# Side-chain swaps in a minibinder against 2-amino-4-hydroxy-6-hydroxymethyldihydropteridine pyrophosphokinase

The target was 2-amino-4-hydroxy-6-hydroxymethyldihydropteridine pyrophosphokinase from Bacteroidota.

Target sequence: MQKSYLLLGSNLGDKNHNLLKARTLIQSKEITLVRESAIYKTSPWGFDADEDFLNQVVEIATELDPMKLLNRLLEIEKQVGRKRKKIAGYQSRILDVDILFFGSQVINTPKIIIPHPRLHLRRFTLVPMNELAPDLMHPVLNKTIAQLLAECDDNMKVVRIFTSTK

Starting binder: MSEVERDFERLEEFVDREFAKLYEYLERVQDELSPKEQYLLYMKRERRIMRNFNRMFRRFMKKNGFKNYNEVELFV

This is the structural model for those sequences.
Amino acid sequence: MQKSYLLLGSNLGDKNHNLLKARTLIQSKEITLVRESAIYKTSPWGFDADEDFLNQVVEIATELDPMKLLNRLLEIEKQVGRKRKKIAGYQSRILDVDILFFGSQVINTPKIIIPHPRLHLRRFTLVPMNELAPDLMHPVLNKTIAQLLAECDDNMKVVRIFTSTK
Amino acid sequence: MSEVERDFERLEEFVDREFAKLYEYLERVQDELSPKEQYLLYMKRERRIMRNFNRMFRRFMKKNGFKNYNEVELFV
């Protein structure tokens, strides 16, 4: 069993439902959902002008190796993020699931990069990650999540939300 | 193919080409670098590629009157 941290994200459709469905589908015989962060909202600047993005980090325990885990997560993305038509090139983000860490492994292949190469640049990743594992050491940067968050130059506002799912 | 679709295709080609060059380079030097060195090289180059792409994409959106990604997705 290896510990892994996943970032769930959604900026299109029923975002809370998309995240819930993802968490439900991730749980299997090979994958135990151990903990989940709160859900966080960002008001993105850059590409997206007014659409809120929801993010959540989950901690899992898994028997799958990183490549098998990635394949399972890609399948889950398809199940939640069904597309009706070809959308040329630039993809909607009904659901994204990223592997942030897989134990202390460092992997760099065309198919999989672990730790996620941009996690340290993104407050929407670091804030929920810091909630779950502030003392986790980044195996390449040799800094804790708390240290990475404190150094992060990203000024994006990241707001913890309470989901009202009545 | 419309002008917008052609412009968007150029953005896709840029990204594909830049990552192909990066992976080809990594393959050439993989025996000379540790796993951590390979990761750091990837991280540095990927950040540069994405910075350039983001600049090009913002220009594309401005040129074609898109306000956000969702409008682009619905159009293309």
């Amino acid at each position: 069993m290896q510990k892994s941290y996943l970032l769930l994200g959604s900026n299109l459709g029923d975002k809370n439902h998309n995240l819930l469905k993802a968490r439900t589908l991730i749980q299997s015989k090979e994958i135990t959902l151990v903990r989940e962060s709160a859900i966080y909202k960002t008001s993105p600047w850059g590409f997206d002008a007014d659409e809120d993005f929801l993010n959540q980090v989950v901690e899992i325990a898994t028997e799958l190796d990183p490549m098998k885990l990635l394949n399972r997560l890609l399948e889950i993305e398809k199940q939640v993020g069904r597309k009706r038509k070809k959308i040329a090139g630039y993809q909607s983000r009904i659901l994204d699931v990223d592997i942030l860490f897989f134990g202390s492994q460092v992997i760099n292949t065309p198919k999989i990069i672990i730790p996620h190469p941009r996690l340290h640049l993104r407050r929407f990743t670091l804030v929920p990650m810091n909630e779950l594992a502030p003392d986790l050491m980044h195996p390449v940067l040799n800094k804790t999540i708390a240290q990475l968050l404190a150094e992060c130059d990203d000024n994006m506002k990241v707001v913890r939300i309470f989901t009202s799912t009545k | 193919m419309s002008e917008v679709e052609r412009d968007f295709e150029r953005l896709e080609e840029f990204v594909d080409r830049e990552f192909a060059k990066l992976y080809e380079y990594l393959e050439r030097v993989q025996d000379e670098l540790s796993p951590k060195e390979q990761y750091l090289l990837y991280m540095k180059r990927e950040r540069r590629i994405m910075r350039n792409f983001n600049r090009m994409f913002r220009r594309f959106m401005k040129k074609n009157g898109f306000k956000n990604y969702n409008e682009v997705e619905l159009f293309v």

All structures and effects on binding described here were computed, not measured.

## E12Y

The first candidate put tyrosine at E12 in the binder's first helix. The starting design had no reliable placement on the target, so E12 had no known partners. Predicted affinity decreased, and the swap was dropped. The placement stayed uncertain, leaving no contacts to explain why.

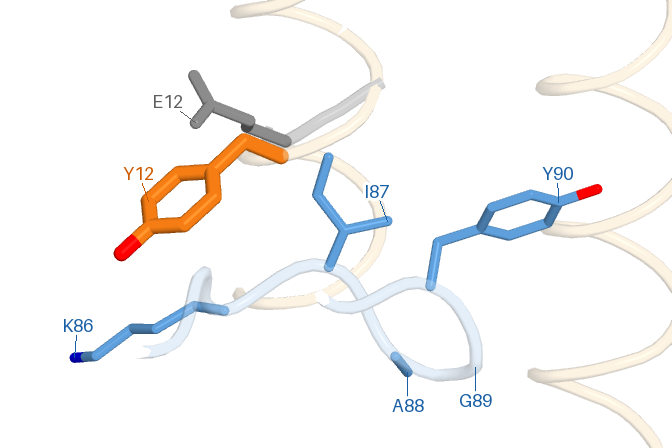
E12Y near target K86, I87, A88, G89 and Y90, with the old side chain gray, the new one orange and target residues blue. These views use one predicted model apiece and draw its polar contacts as dashes; some don't hold up in repeat predictions, and the text doesn't count them.

## E46N

Binder E46, in the second helix and also without assignable partners, became a neutral asparagine. This lowered predicted affinity and was discarded. Losing the charge may have mattered, but the model offered no dependable pose to check that against.

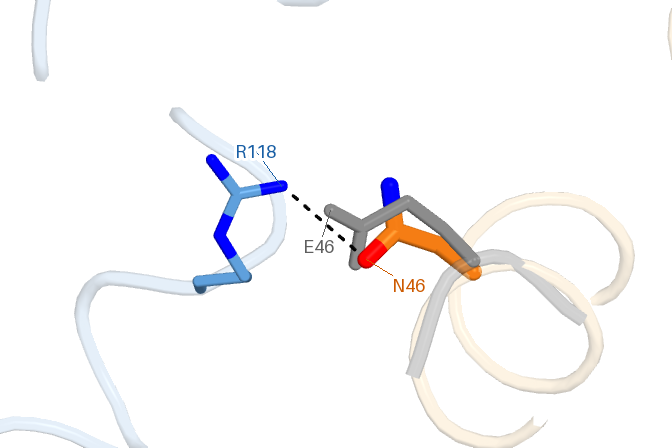
E46N with target R118.

## K67R

Arginine replaced K67, a binder loop residue with no established contacts. Predicted affinity held about level, so the starting design stayed. The swap preserved the positive charge, and the docking remained unresolved.

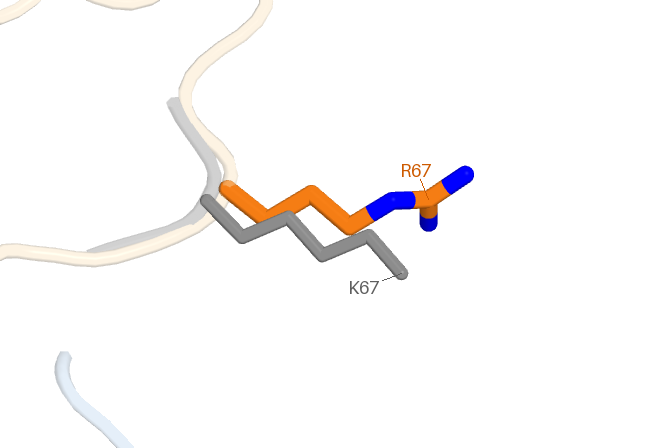
K67R, with the old binder laid onto the new pose and no target residue close enough to draw.

## F8E

This candidate exchanged the binder's first-helix F8, whose partners were unknown, for glutamate. Predicted affinity hardly moved, and F8 was retained. Even trading a ring for a charge left the binder without a settled position.

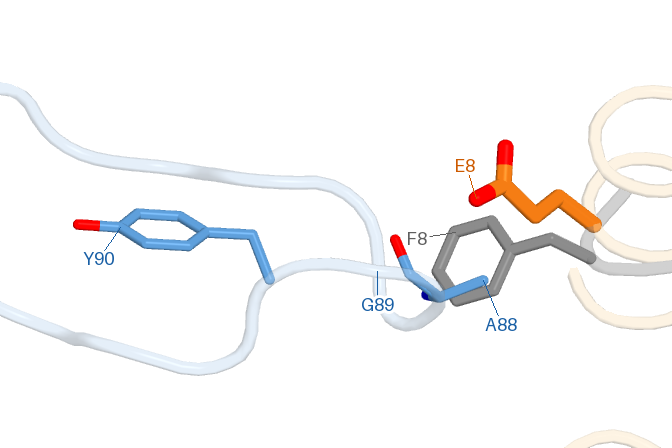
F8E beside target A88, G89 and Y90.

## Q38W

Q38, in the binder's second helix, had no trustworthy contacts when it was swapped for tryptophan. A decrease in predicted affinity ruled the candidate out. The larger side chain brought no defined pose, so the cause was unclear.

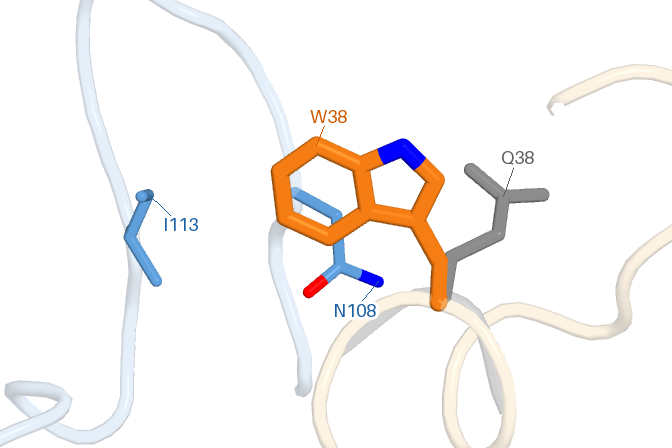
Q38W with target N108 and I113.

## E12F

Binder E12, still without known partners, was next changed to phenylalanine. Predicted affinity fell, and the starting design remained the best design so far. Both aromatics had now done worse here, perhaps because glutamate suited the helix surface better, though neither gave a pose firm enough to tell.

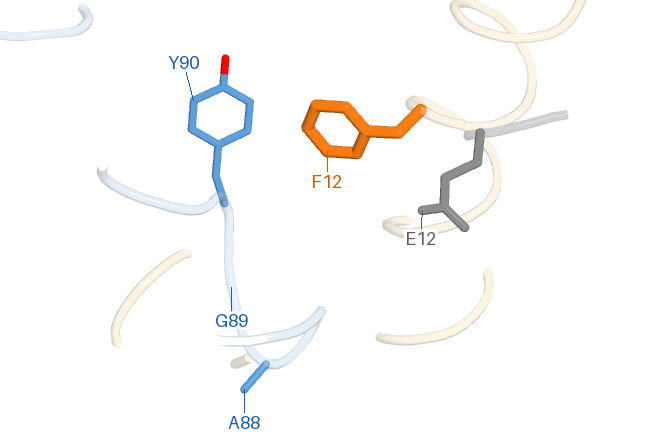
E12F near target A88, G89 and Y90.

## E73D

In the binder's third helix, E73, with no reliable contacts, was shortened to aspartate. Predicted affinity was essentially unchanged, and the swap was not kept. The binding site was still undefined.

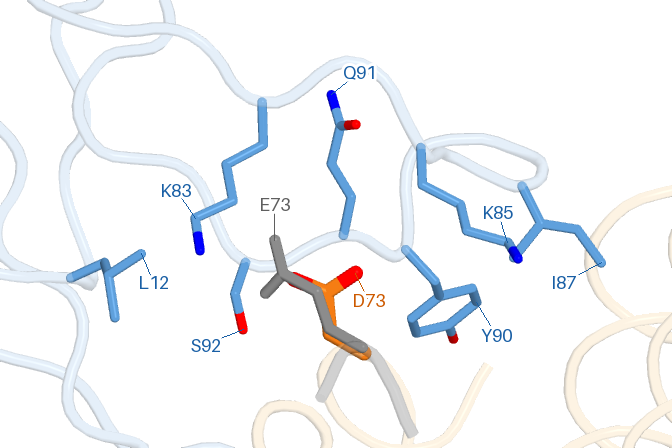
E73D among target L12, K83, K85, I87, Y90, Q91 and S92.

## Y69L

Leucine took the place of Y69, another third-helix binder residue whose partners could not be assigned. The candidate roughly matched the starting design in predicted affinity and was set aside. It too lacked a credible docking position.

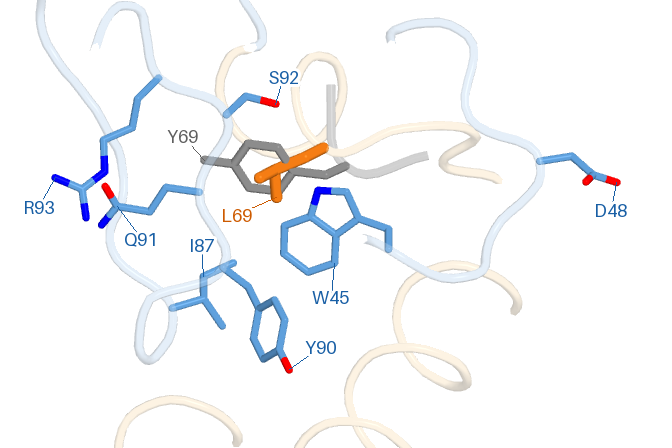
Y69L with target W45, D48, I87, Y90, Q91, S92 and R93.

## Y23W

Y23, in the binder's first helix and without defined contacts, was enlarged to tryptophan. Predicted affinity increased sharply, making this the best design so far.

The binder now had a well-defined pose, with W23 lying against target N108, T109, P110 and I113. Proline and isoleucine offer nonpolar surfaces that suit a broad ring. The indole probably covered this patch more fully than tyrosine could, anchoring the binder in one orientation.

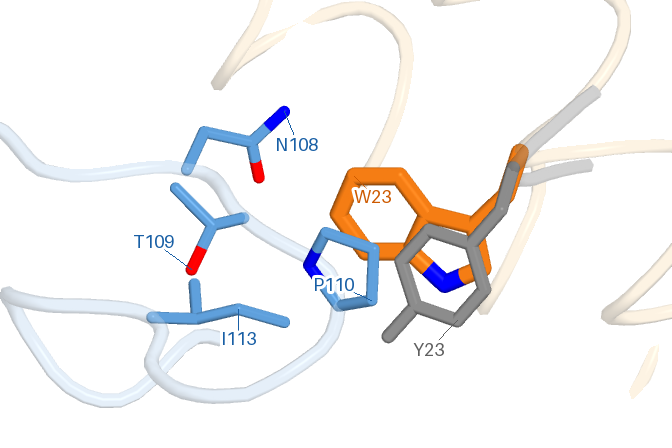
Y23W against target N108, T109, P110 and I113.

## E73Y

With W23 in place, binder E73 rested against target K85, and this candidate made it tyrosine. Predicted affinity stayed about the same, so E73 remained. The tyrosine touched target L12 and S92 and hydrogen-bonded to the S92 backbone, apparently trading one contact for others of similar worth.

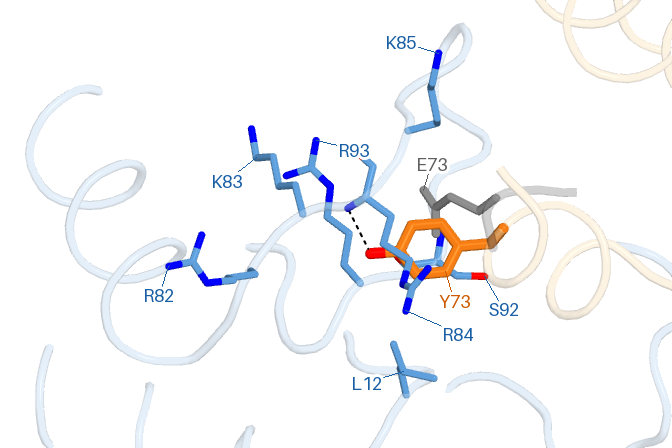
E73Y with target L12, R82, K83, R84, K85, S92 and R93.

## L74I

Binder L74, in the third helix, made no consistent contact with the target and was changed to isoleucine. There was no real change in predicted affinity, and the swap was left behind. I74 did not engage the target either. Neighboring E73 gained a contact with target Q91, to no evident benefit.

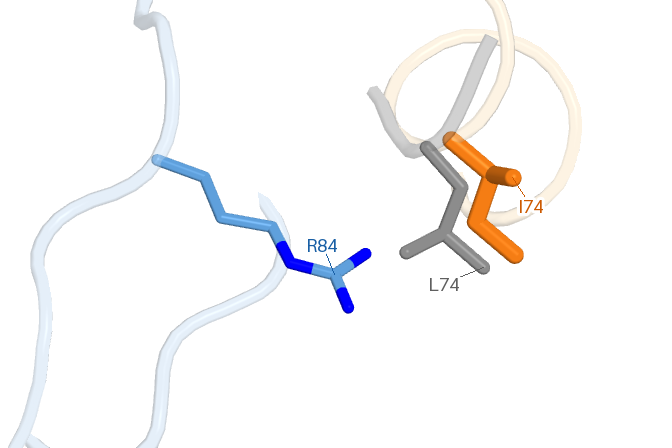
L74I near target R84.

## K36W

K36, in the binder's second helix, hydrogen-bonded to the backbone of target P139. Tryptophan was tried in its place. Predicted affinity dropped steeply, and the candidate was rejected.

The binder no longer docked reliably. Lysine can reach a backbone carbonyl with the amine on its flexible chain, whereas a rigid indole likely lost that bond, crowded the target loop, or both.

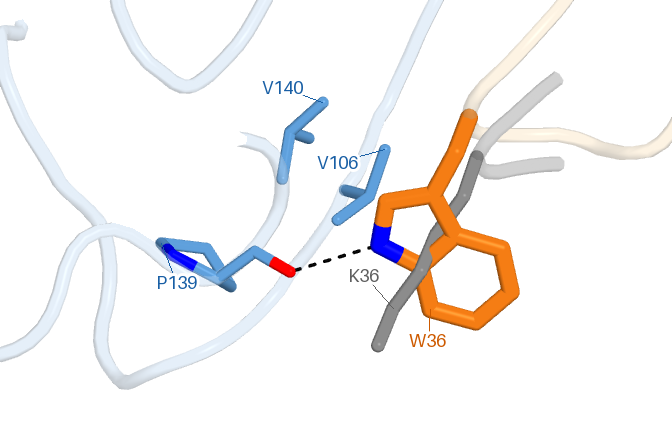
K36W with target V106, P139 and V140.

## M43V

Binder M43, in the second helix, leaned on target H120 before being swapped for the smaller valine. Predicted affinity increased, and M43V joined Y23W in the best design so far.

V43 sat against target P117 instead. Elsewhere, binder P35 and Y39 gained backbone-mediated hydrogen bonds with target N108, and binder Q38 came into contact with it, while binder Y42 lost touch with it. The shorter side chain may have let the helix settle more snugly, so the benefit need not have come from valine's own contact.

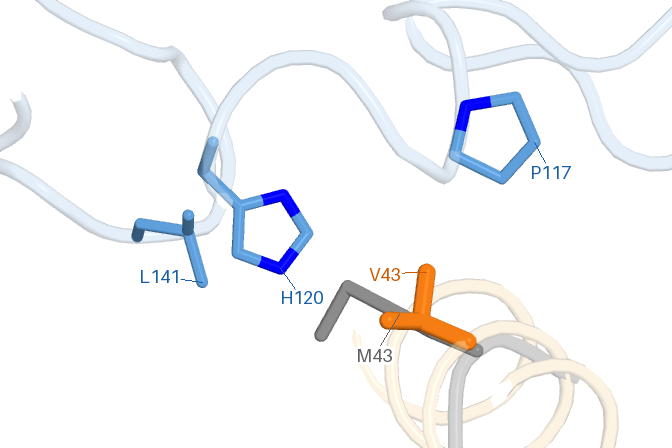
M43V with target P117, H120 and L141.

## E73Y with V43 present

In the updated design, binder E73 lay against target R84 and formed a salt bridge with it. Tyrosine was tried here again. Predicted affinity was little different, and glutamate stayed.

Y73 contacted target I87 and S92. Binder N70 gained a hydrogen bond to target N11 but lost its bond and packing with target E51, and binder F57 parted from target Y90. These changes seemed to cancel, suggesting that the salt bridge was replaceable.

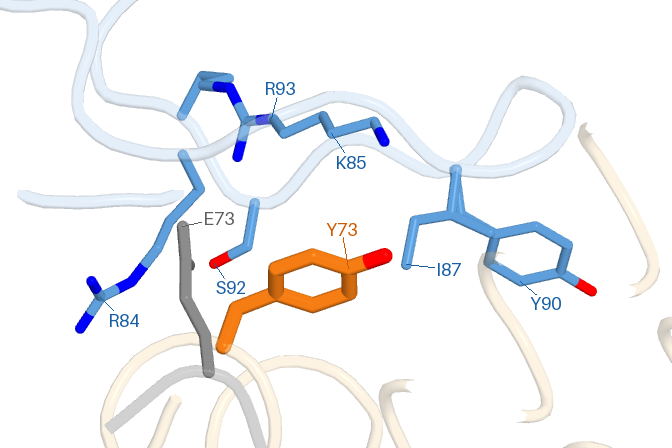
E73Y with target R84, K85, I87, Y90, S92 and R93.

## L40I

L40, in the binder's second helix, touched target V140 and was replaced by its isomer, isoleucine. The swap was about neutral for predicted affinity and was not adopted. I40 met the same valine, so either branching pattern appeared to suit this nonpolar contact.

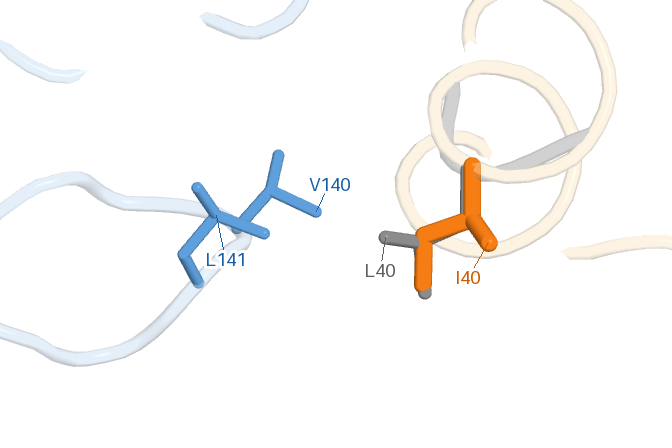
L40I beside target V140 and L141.

## E46D

Binder E46 now lay against target P117 and R118, forming a salt bridge with the arginine. This candidate shortened it to aspartate. Predicted affinity rose, and the swap was carried into the best design so far.

D46 kept the salt bridge but gave up the packing contacts, while binder M50 came to rest against target R118. The shorter acid may have held the arginine where methionine could reach it. The earlier decrease with asparagine, similar in size but uncharged, fitted a role for the charge, although that candidate had no reliable pose.

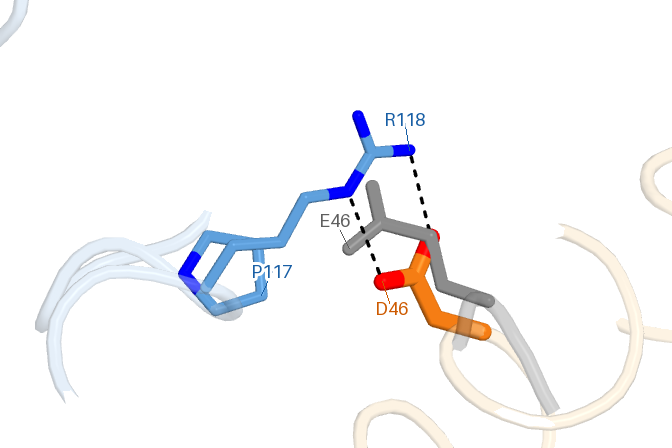
E46D with target P117 and R118.

## F8Y

Binder F8 had no persistent target contact in the docked design, and tyrosine added a hydroxyl to its ring. Predicted affinity remained much as before, so F8 stayed. Y8 also found no lasting partner, which probably explained the indifference.

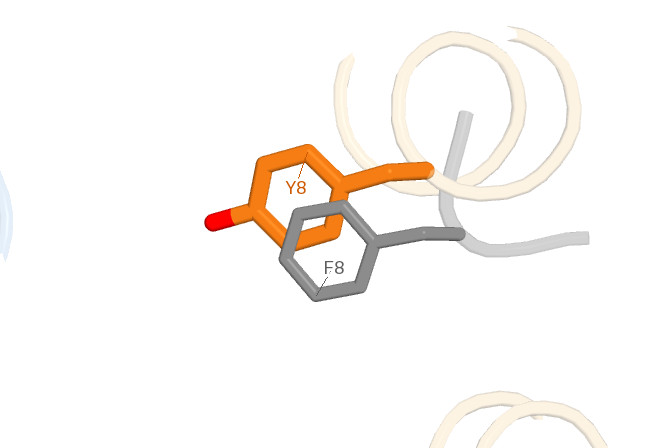
F8Y, with no target residue close enough to draw.

## R58M

R58, in the binder's second helix, had no regular partner on the target and was swapped for methionine. Predicted affinity showed no clear shift, and the swap was not kept. M58 did reach target W45, but this plausible sulfur–aromatic pairing apparently added too little to matter.

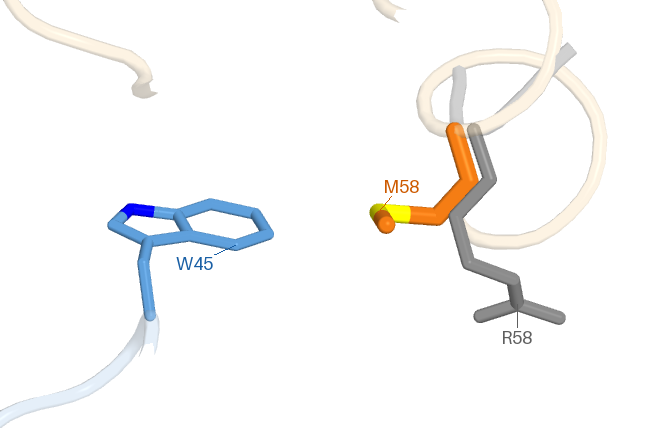
R58M with target W45.

## The final design

The best design overall carried Y23W, M43V and E46D. It had a confidently modelled interface and far higher predicted affinity than the start.

Final binder: MSEVERDFERLEEFVDREFAKLWEYLERVQDELSPKEQYLLYVKRDRRIMRNFNRMFRRFMKKNGFKNYNEVELFV

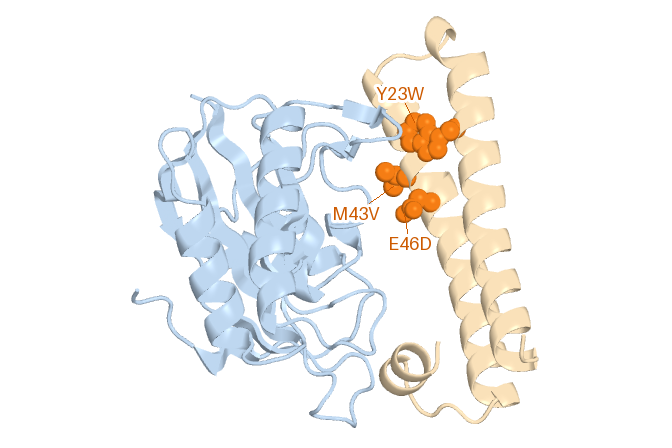
The whole final complex, with the target pale blue, the binder pale orange and side chains that differ from the start as orange spheres.

## What this target wants from a binder

The predictions favored a large aromatic at binder position 23, covering target N108, T109, P110 and I113. They also favored a compact nonpolar residue at 43 against target P117, and a short acid at 46 paired with target R118, with binder M50 alongside.

The second helix carried most of the remaining interface. Binder K36 bonded to the target P139 backbone, and either leucine or isoleucine at 40 served against target V140. Binder Y39 lay among target V106, I113, I114, P115, H138 and V140 and hydrogen-bonded to the backbone of P115 and H116. Binder Y42 met target N108, I113 and P117, and binder R47 met target L121. Farther along, binder N68 and N70 touched target W45 and E51. Of these supporting positions, only 36 and 40 were varied, so the others' importance was inferred from contacts alone.

The clearest thing to avoid was tryptophan in place of binder K36. Aromatics at 12, tryptophan at 38 and asparagine at 46 also lowered predicted affinity, though only tested before the binder had a defined pose. The swaps at 8, 58, 67, 69, 73 and 74 made little difference, even when they added contacts. Overall, the predictions favored one broad anchor and a closely fitted helix along the target's N108–R118 stretch and P139–V140 loop.